Target, a DUF1893 domain-containing protein from the Terrabacteria group (the sequence may be one domain of it): MTSDTAHAKELLETHDLTLALCCGETIATSHERGVAPLLALLEGDVSWEGASAADKVVGAGAAFLYCLLGVREVWAPIMSRRAVEVLRRGSINPIAEQEVDAIVNRAGDGPCPIESAVTDIDDPQEALVAVRQKLADLRRSTRTQ
Starting binder, a minibinder of 89 residues: QEEDEEEVEEIKKEIEKLLKELDIKEFEIVSMLFDDDGDYLARVEVEVNRSQLKKLLKKKRFLLNYKRGNGKENYRVILIFSRRERRFR

Predicted starting complex, target first:
Amino acid sequence: MTSDTAHAKELLETHDLTLALCCGETIATSHERGVAPLLALLEGDVSWEGASAADKVVGAGAAFLYCLLGVREVWAPIMSRRAVEVLRRGSINPIAEQEVDAIVNRAGDGPCPIESAVTDIDDPQEALVAVRQKLADLRRSTRTQ
Amino acid sequence: QEEDEEEVEEIKKEIEKLLKELDIKEFEIVSMLFDDDGDYLARVEVEVNRSQLKKLLKKKRFLLNYKRGNGKENYRVILIFSRRERRFR
């Protein structure tokens, strides 16, 4: 793994983060689960092209967002097989300690809704649209109840 | 508009309260973006020392963006706040 990836991994482990990105001296960290932090980075002014990431759990949704961010390497303890395929197709080096068939929801009792939203998508831009729509739908559902 | 100004002020007060708890009294809102669903992204710049940065690294409320470097000088840090996530289950 690159030195930036090793640093991101160290930050994630030392501070119990869910996400750390390193691009040379520039660093982003988050404790928020899911893909929302990646969406926030995509909407920001800072370029993450060539960055390395450490991420606690990487599914296909996150992998597509890493493609759009232009990162070069992603380390995670757990990646789905589909996430690995998406990262490699985007020329991103995946480093997974464990590959799994599916990422489950936060309750652990069913498929992750983000993973479901991108099941049949191959294009990162199309995936971004689907992910944004899914998050908006989930927020509306919780607001109405 | 008028509704946006009220919401901006509420968000600023929430940010100020959290930063005061971290012994950070001065901050600048660099940008605030609202989407159609009522969610927001607020980018807040602060200048902090190493001790304050360590506290920021432990906070779950925001995404933290900073430059690593010397440990002897203050850090210019961007905090990215969004509307608090509600749990589904």
């Amino acid at each position: 793994m690159t030195s930036d990836t090793a640093h991101a991994k160290e930050l994630l482990e030392t501070h119990d983060l869910t996400l750390a990105l390193c691009c040379g001296e520039t660093i982003a960290t988050s404790h928020e689960r899911g893909v929302a932090p990646l969406l926030a980075l995509l909407e920001g002014d800072v370029s993450w092209e060539g960055a390395s990431a450490a991420d606690k759990v990487v599914g296909a949704g996150a992998a597509f967002l890493y493609c759009l961010l232009g990162v070069r390497e992603v380390w995670a303890p757990i990646m789905s097989r589909r996430a690995v395929e998406v990262l490699r197709r985007g020329s991103i080096n995946p480093i997974a300690e464990q590959e799994v068939d599916a990422i489950v929801n936060r309750a652990g009792d069913g498929p992750c809704p983000i993973e479901s939203a991108v099941t049949d998508i191959d294009d990162p831009q199309e995936a971004l649209v689907a992910v944004r729509q899914k998050l908006a739908d989930l927020r509306r559902s919780t607001r109405t109840q | 508009q008028e509704e946006d100004e009220e919401e901006v002020e509420e968000i600023k007060k929430e940010i100020e309260k959290l930063l005061k708890e971290l012994d950070i009294k001065e901050f600048e809102i660099v940008s605030m973006l609202f989407d159609d669903d009522g969610d927001y992204l607020a980018r807040v710049e602060v200048e902090v020392n190493r001790s304050q940065l360590k506290k920021l690294l432990k906070k779950k409320r925001f995404l933290l963006n900073y430059k690593r470097g010397n440990g002897k000088e203050n850090y210019r840090v961007i905090l990215i706040f969004s509307r608090r996530e509600r749990r589904f289950r």

The site on the target was built around the strand T26 to S30. Beside it lay a helical patch containing P37, A40, L41 and E43, the loop residues E25, H31 and E32, and a helix near the end of the chain that carried L138 and several arginines, among them R139, R140 and R143. It therefore offered an exposed strand edge, a greasy patch and a strongly basic helix.

In the starting design, the binder's third strand ran along the target strand. Binder L64 and Y66 made backbone hydrogen bonds with target T29 and I27, and R68, just beyond the strand, made one with E25. Binder L63 and L41 covered the helical patch, while D37 and D39 formed salt bridges with R140 and R139. All structures and outcomes described here were computed; none was measured in a laboratory.

The first variant carried K59->I/L64->S/F88->L, and its computed binding went down sharply. In the working design, K59 lay near target H31 with little contact, L64 paired with T29 through its backbone, and F88 packed against L138 on the basic helix. With the changes in place, the model could not settle on a reliable placement for the binder, so there were no new contacts to compare. Serine is smaller and more polar than leucine, which may have hurt the strand, but the changes came together and the blame cannot be divided. The starting design remained the working design.

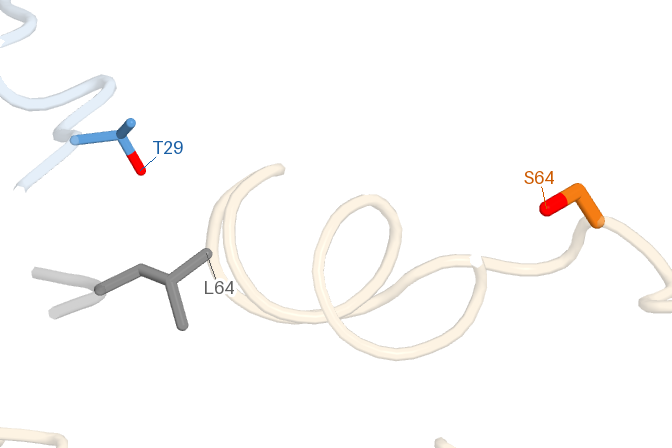
The L64->S change laid onto the earlier design's pose, with the old side chain gray, the new one orange and target residue T29 blue. Only one of the repeated predictions is pictured each time, with dashes for its possible hydrogen bonds; the text follows the consensus of the predictions, so the two can differ.

Next came D39->E/L41->M/K60->P, also a much poorer predicted binder than the working design. D39 had held target R139 by a salt bridge, L41 had packed against A40 and E43 in the helical patch, and K60 had rested on H31 from a loop. The altered binder had no dependable predicted position. Glutamate keeps the negative charge of aspartate and methionine stays nonpolar, so the loss of lysine's charge at position 60 was perhaps the most abrupt shift in chemistry, though the variant did not isolate it. None of the changes was kept.

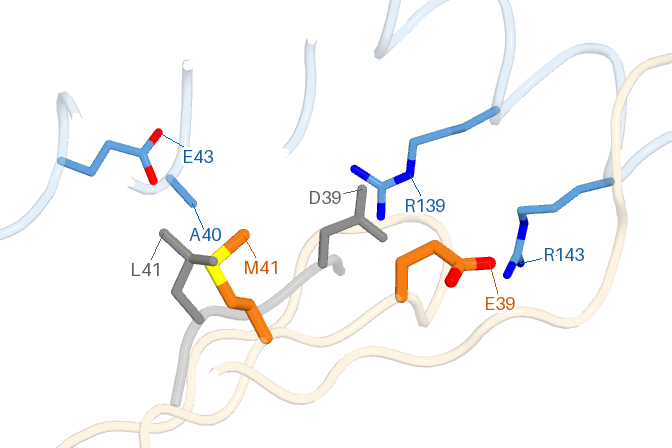
The D39->E and L41->M changes, with target residues A40, E43, R139 and R143.

The variant K60->S/L63->Y/Y66->F was predicted to weaken binding by a large margin. K60 had lain against target H31, L63 had filled the space beside P37 and L41 of the target, and Y66 had both paired with I27 through its backbone and packed on it. No trustworthy arrangement of the two proteins came out of the model. Tyrosine is bulkier and more polar than leucine, which may have suited the greasy patch poorly, but the result belongs to the whole set. The working design was unchanged.

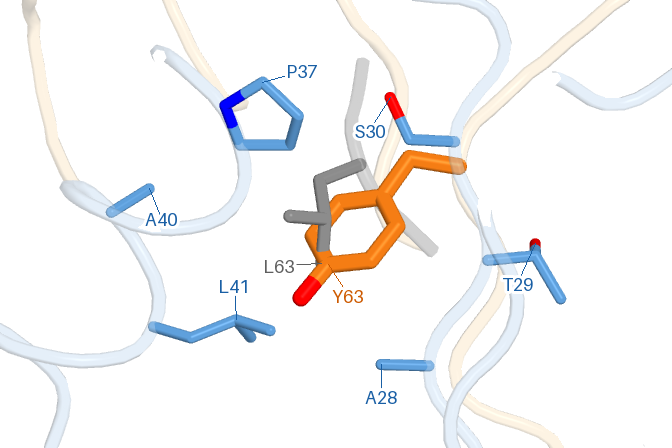
The L63->Y change, with target residues A28, T29, S30, P37, A40 and L41.

N65->Y was tried alone, and the predicted effect was strongly negative. N65, on the binder's third strand, had only grazed the target around T26 to A28, V46 and W48. Here the binder kept a defined position, and Y65 packed on A28, V46 and W48. Elsewhere, D35 gained a salt bridge with R139 and K67 came to lie against T26, while binder L41 lost its packing on E43. On paper that is more contact, not less, so the contacts do not explain the fall. The change was dropped.

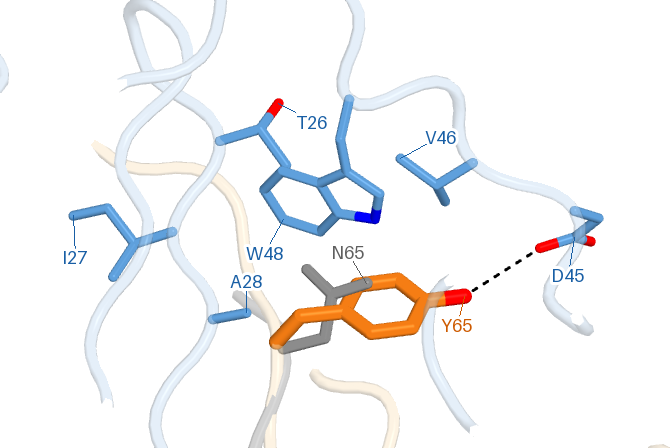
The N65->Y change, with target residues T26, I27, A28, D45, V46 and W48.

In the next variant, R68->F, computed binding again went down by a wide margin. R68 sat in the loop after the third strand, where it packed on target H7 and I27 and made a backbone hydrogen bond with E25. With phenylalanine, the model lost its hold on how the partners met. Phenylalanine is nonpolar and uncharged, so it could not offer the acidic E25 the positive charge that arginine had, which is a likely part of the cost. R68 stayed.

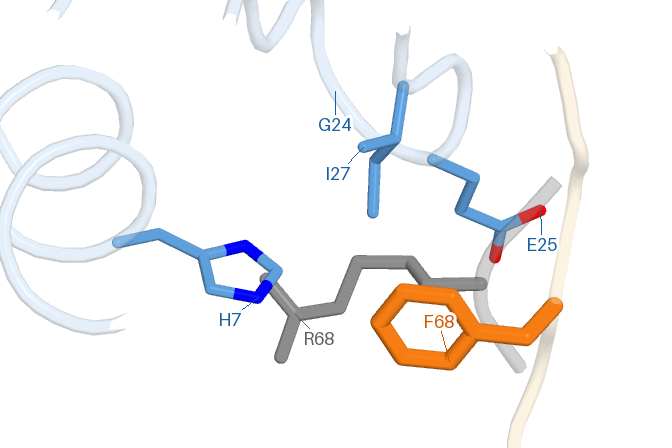
The R68->F change, with target residues H7, G24, E25 and I27.

A smaller side chain was then placed at the same position, R68->V, and this too was a poorer predicted binder, though the drop was plain rather than large. V68 kept the backbone hydrogen bond with E25 and packed on E25 and I27, but the contact with H7 was gone. The surviving backbone bond was evidently not enough to hold the prediction level. Valine is shorter than arginine and has no charge, and those losses probably account for the difference. The working design kept its arginine.

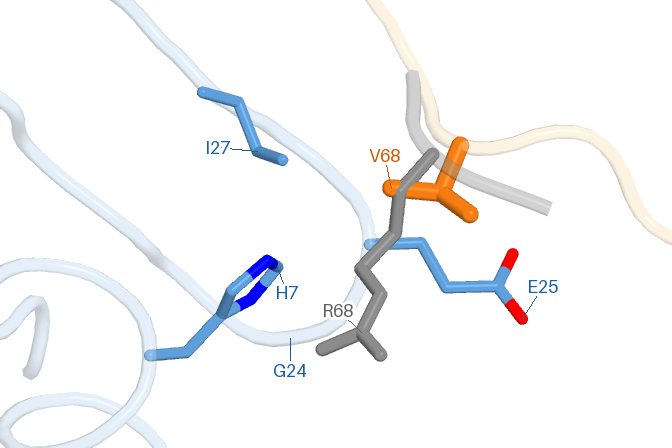
The R68->V change, with target residues H7, G24, E25 and I27.

L41->D put a charge into the binder's second strand, and it was predicted to weaken binding severely. Binder L41 had packed on target A40 and E43. No believable docked arrangement remained once it was aspartate. The likely reason is simple: aspartate is negative, as is E43, and it gives up the nonpolar surface that leucine had laid against A40. Leucine was retained.

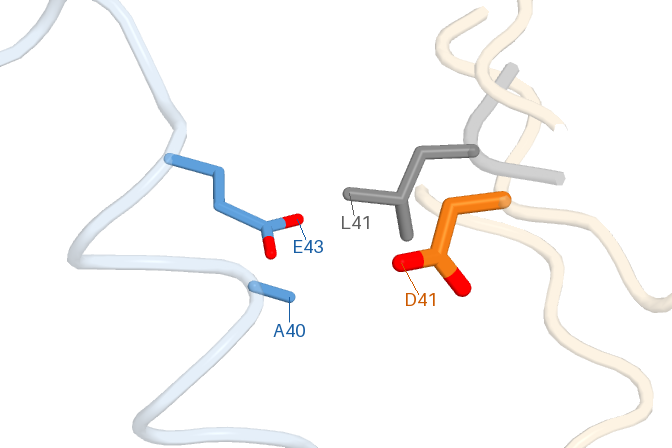
The L41->D change, with target residues A40 and E43.

With L64->H as the only change, the predicted effect was negative, and large. L64 paired with T29 through its backbone, a bond that any ordinary side chain could in principle allow. Even so, the binder's placement became uncertain in the model. Histidine is more polar than leucine and has an aromatic ring, so the side chain at 64 probably matters even though the listed contact is a backbone one. The change was not carried forward.

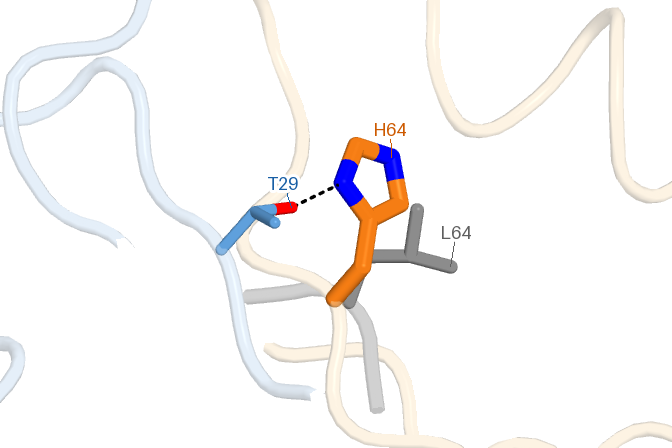
The L64->H change, with target residue T29.

E85->D, a change of length but not of charge, gave a far poorer predicted binder. E85 sat in a loop near the binder's end, close to target E32, a neighbor of like charge. After the change, the model found no pose it could stand behind. Easing a repulsion cannot be the story, since aspartate is just as negative. It is shorter by one carbon, but the contacts do not show why that should cost so much. Glutamate stayed.

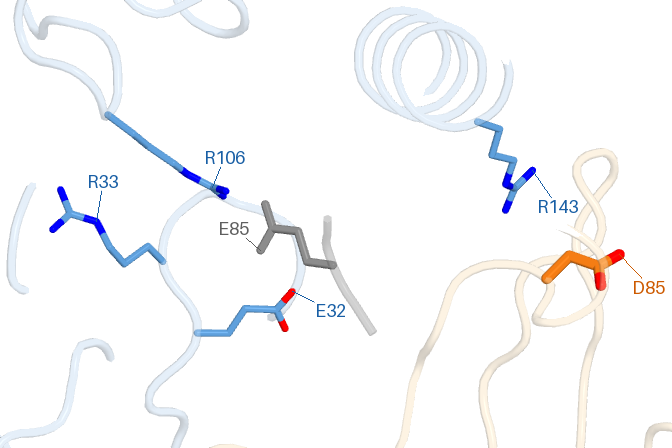
The E85->D change laid onto the earlier design's pose, with target residues E32, R33, R106 and R143.

The variant D39->M removed a charge from the second strand, and computed binding went up. D39 had packed on target R139 and formed a salt bridge with it. M39 kept the packing and gave up the salt bridge. A lost salt bridge usually sounds like a loss, but methionine is long and nonpolar and can lie along the carbon chain of an arginine, while a charge at an interface must shed water to be useful. That balance may have favored methionine here. D39->M was carried forward, and the design containing it became the working design.

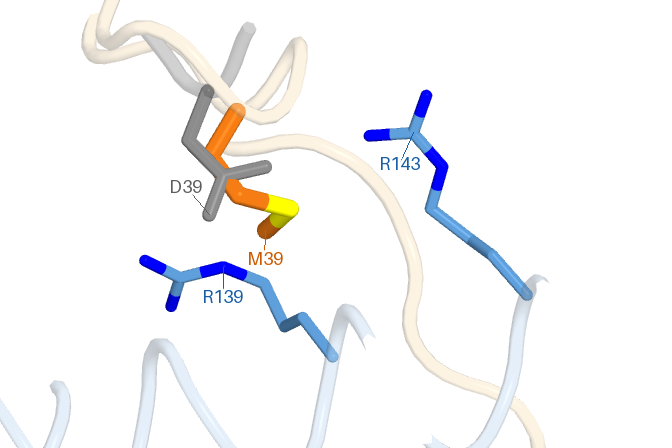
The D39->M change, with target residues R139 and R143.

On this new background, K60->L was predicted to weaken binding by a large amount. K60 packed on target H31 from its loop. With leucine, no firm position for the binder emerged. Leucine is of broadly similar bulk but carries no charge and prefers to avoid water, so the positive charge of lysine was probably worth something here, although the contact with H31 alone does not say what. K60 remained in the working design.

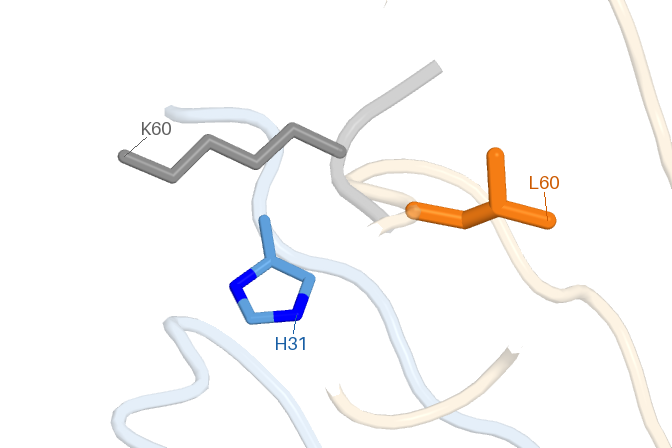
The K60->L change laid onto the earlier design's pose, with target residue H31.

Position 65 came up again with N65->I, and this time the variant was the better predicted binder. Asparagine had made only glancing contact with the target, whereas I65 packed on A28, L41 and W48. Binder L63 lost its packing on P37 in exchange. Isoleucine is nonpolar throughout and smaller than the tyrosine tried earlier, which may be why it suited this greasy surface when tyrosine did not, though the two were tested on different backgrounds. N65->I joined D39->M in the working design.

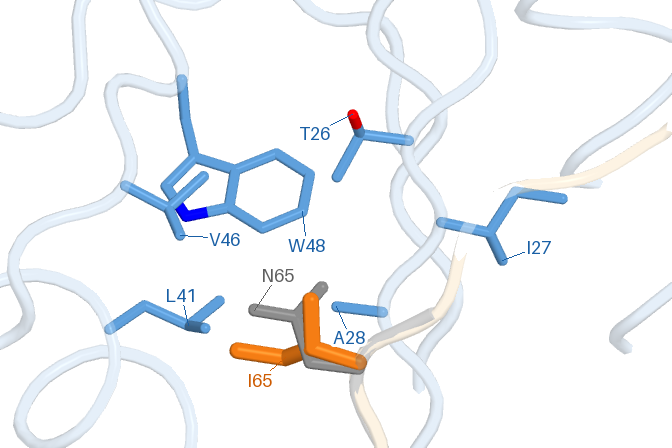
The N65->I change, with target residues T26, I27, A28, L41, V46 and W48.

L64->W brought the largest of the natural side chains to the third strand, and computed binding went down heavily. L64 was still paired with T29 through its backbone. The tryptophan variant left the model without a convincing complex. Sheer size is the likeliest objection, since tryptophan is far bulkier than leucine. Leucine held its place.

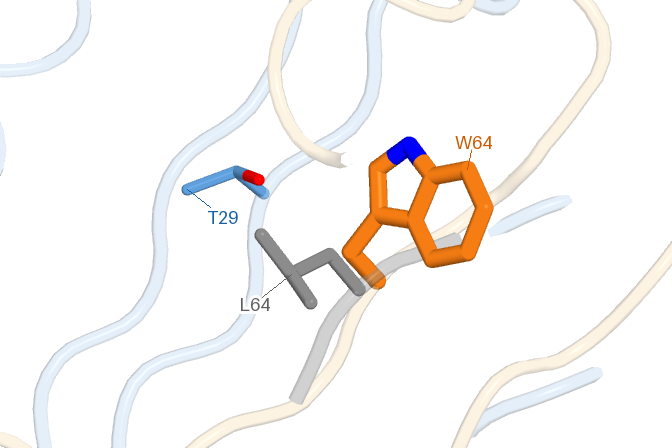
The L64->W change, with target residue T29.

The combination L57->M/E85->R/R87->Y left predicted binding about level. L57, on the binder's second helix, had packed on target T29 and made a backbone hydrogen bond to H31; M57 kept that bond but packed on H15 instead. E85 had lightly touched R139, and R85 had no steady contact, as expected of two positive charges. Residue 87 had no lasting contact before or after. Nearby, D37 gained packing on R132 and a backbone hydrogen bond to R139, D35 came close to the like-charged E43, and I65 lost its packing on A28. Gains and losses may have offset one another. The changes were not adopted.

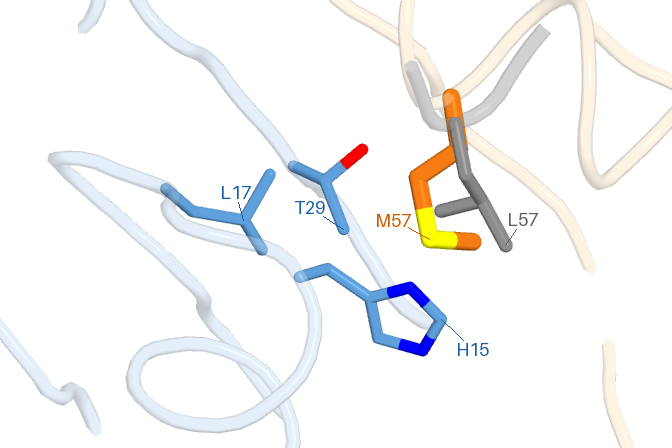
The L57->M change, with target residues H15, L17 and T29.

D36->P produced no real shift in the prediction. This loop residue had no steady contact with the target, and neither did the proline that replaced it. A change so far from the partner would be expected to matter mainly through the binder's own fold, and no such effect was apparent. The working design stood.

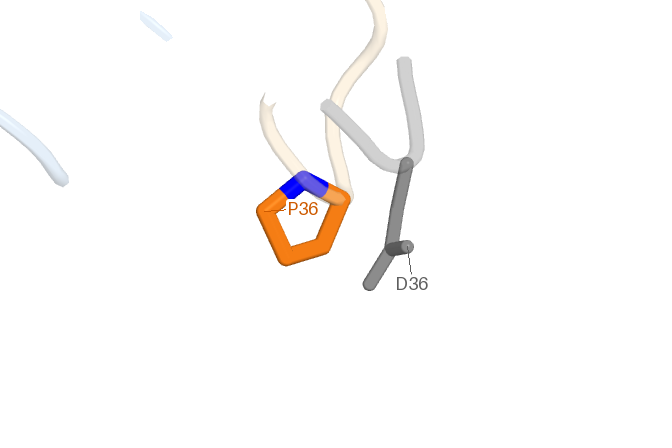
The D36->P change in the binder's loop, where no target residue is close enough to be drawn.

For F88->N, the predicted effect was close to neutral. In the working design of this stage, F88 no longer had a lasting contact with the target, and N88 only brushed R33. With so little resting on the side chain, trading an aromatic ring for a small polar group had little to disturb. Phenylalanine was kept.

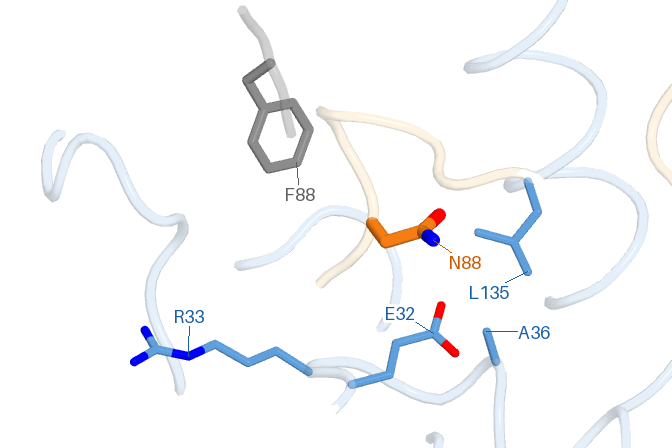
The F88->N change, with the old binder laid onto the new pose and target residues E32, R33, A36 and L135.

D37->M was likewise predicted to bind about as well as the working design. D37 had only light contact with A136 and R143. M37 packed on R140 and made a backbone hydrogen bond to R143. Those added contacts may have been balanced by the loss of a negative charge facing a basic helix. The aspartate was retained.

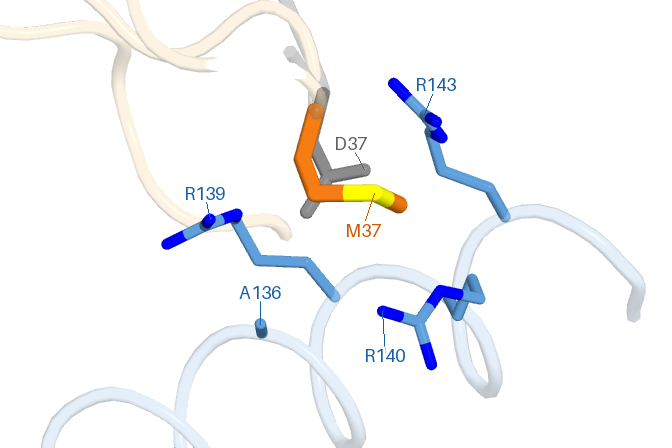
The D37->M change, with target residues A136, R139, R140 and R143.

The variant R43->F/L64->V/R86->H was predicted to strengthen binding. R43, on the second strand, had lightly touched G44 and D45, and F43 packed on E43 and G44. V64 preserved the backbone pairing with T29, and H86 packed on T142 where arginine had made no steady contact. Elsewhere, L33 came to pack on E43, K60 formed a salt bridge with D16, and L63 regained P37, while M39 lost its packing on R139. The added contacts fit the gain, but the changes were made together and none can be given the credit. All were carried forward.

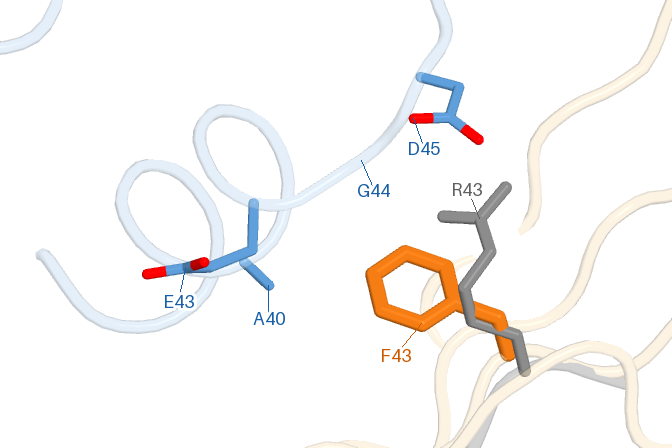
The R43->F change, with target residues A40, E43, G44 and D45.

That variant was the best design overall, and a far better predicted binder than the starting one. It combined D39->M, N65->I, R43->F, L64->V and R86->H.

Final design: QEEDEEEVEEIKKEIEKLLKELDIKEFEIVSMLFDDDGMYLAFVEVEVNRSQLKKLLKKKRFLVIYKRGNGKENYRVILIFSRREHRFR

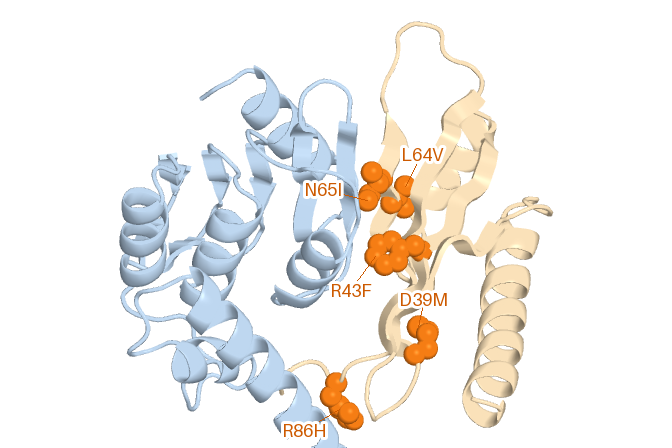
The whole final complex, with the target pale blue, the binder pale orange and the side chains that differ from the start shown as orange spheres.

What this target wants, as far as the predictions go, is first a well-made strand beside T26 to S30. Binder positions 64 and 66 pair with T29 and I27, and 68 continues the pairing at E25. Position 64 favored a mid-sized aliphatic side chain: leucine served, valine was accepted as part of a set, and histidine and tryptophan each failed alone. Position 68 favored arginine over both phenylalanine and valine. Tyrosine at 66 was replaced only within a failing set, so keeping it is the cautious choice.

Around that strand, the predictions favor nonpolar side chains of moderate size. Isoleucine at 65 suited A28, L41 and W48 of the target, while tyrosine did not. Leucine at 41 is worth keeping against A40 and E43, and an acid there should be avoided. Leucine at 63 covers P37 and L41; its one replacement, tyrosine, failed in company. Phenylalanine at 43 looks promising beside E43 and G44, but was never tested alone.

Charge needs more care. Lysine at 60 is best left alone: leucine failed by itself, proline and serine failed within sets, and the final model shows a salt bridge with D16. Near the basic helix, acids are reasonable but not always best. Methionine beat aspartate at 39, and matched it at 37. Glutamate at 85 forms a salt bridge with R139 in the final model, and shortening it to aspartate was costly early on, yet arginine was tolerated there later as part of a set, so its importance is unsettled. Positions 36 and 88 tolerated the single changes tried in the later working design, which makes them less pressing places to look for gains.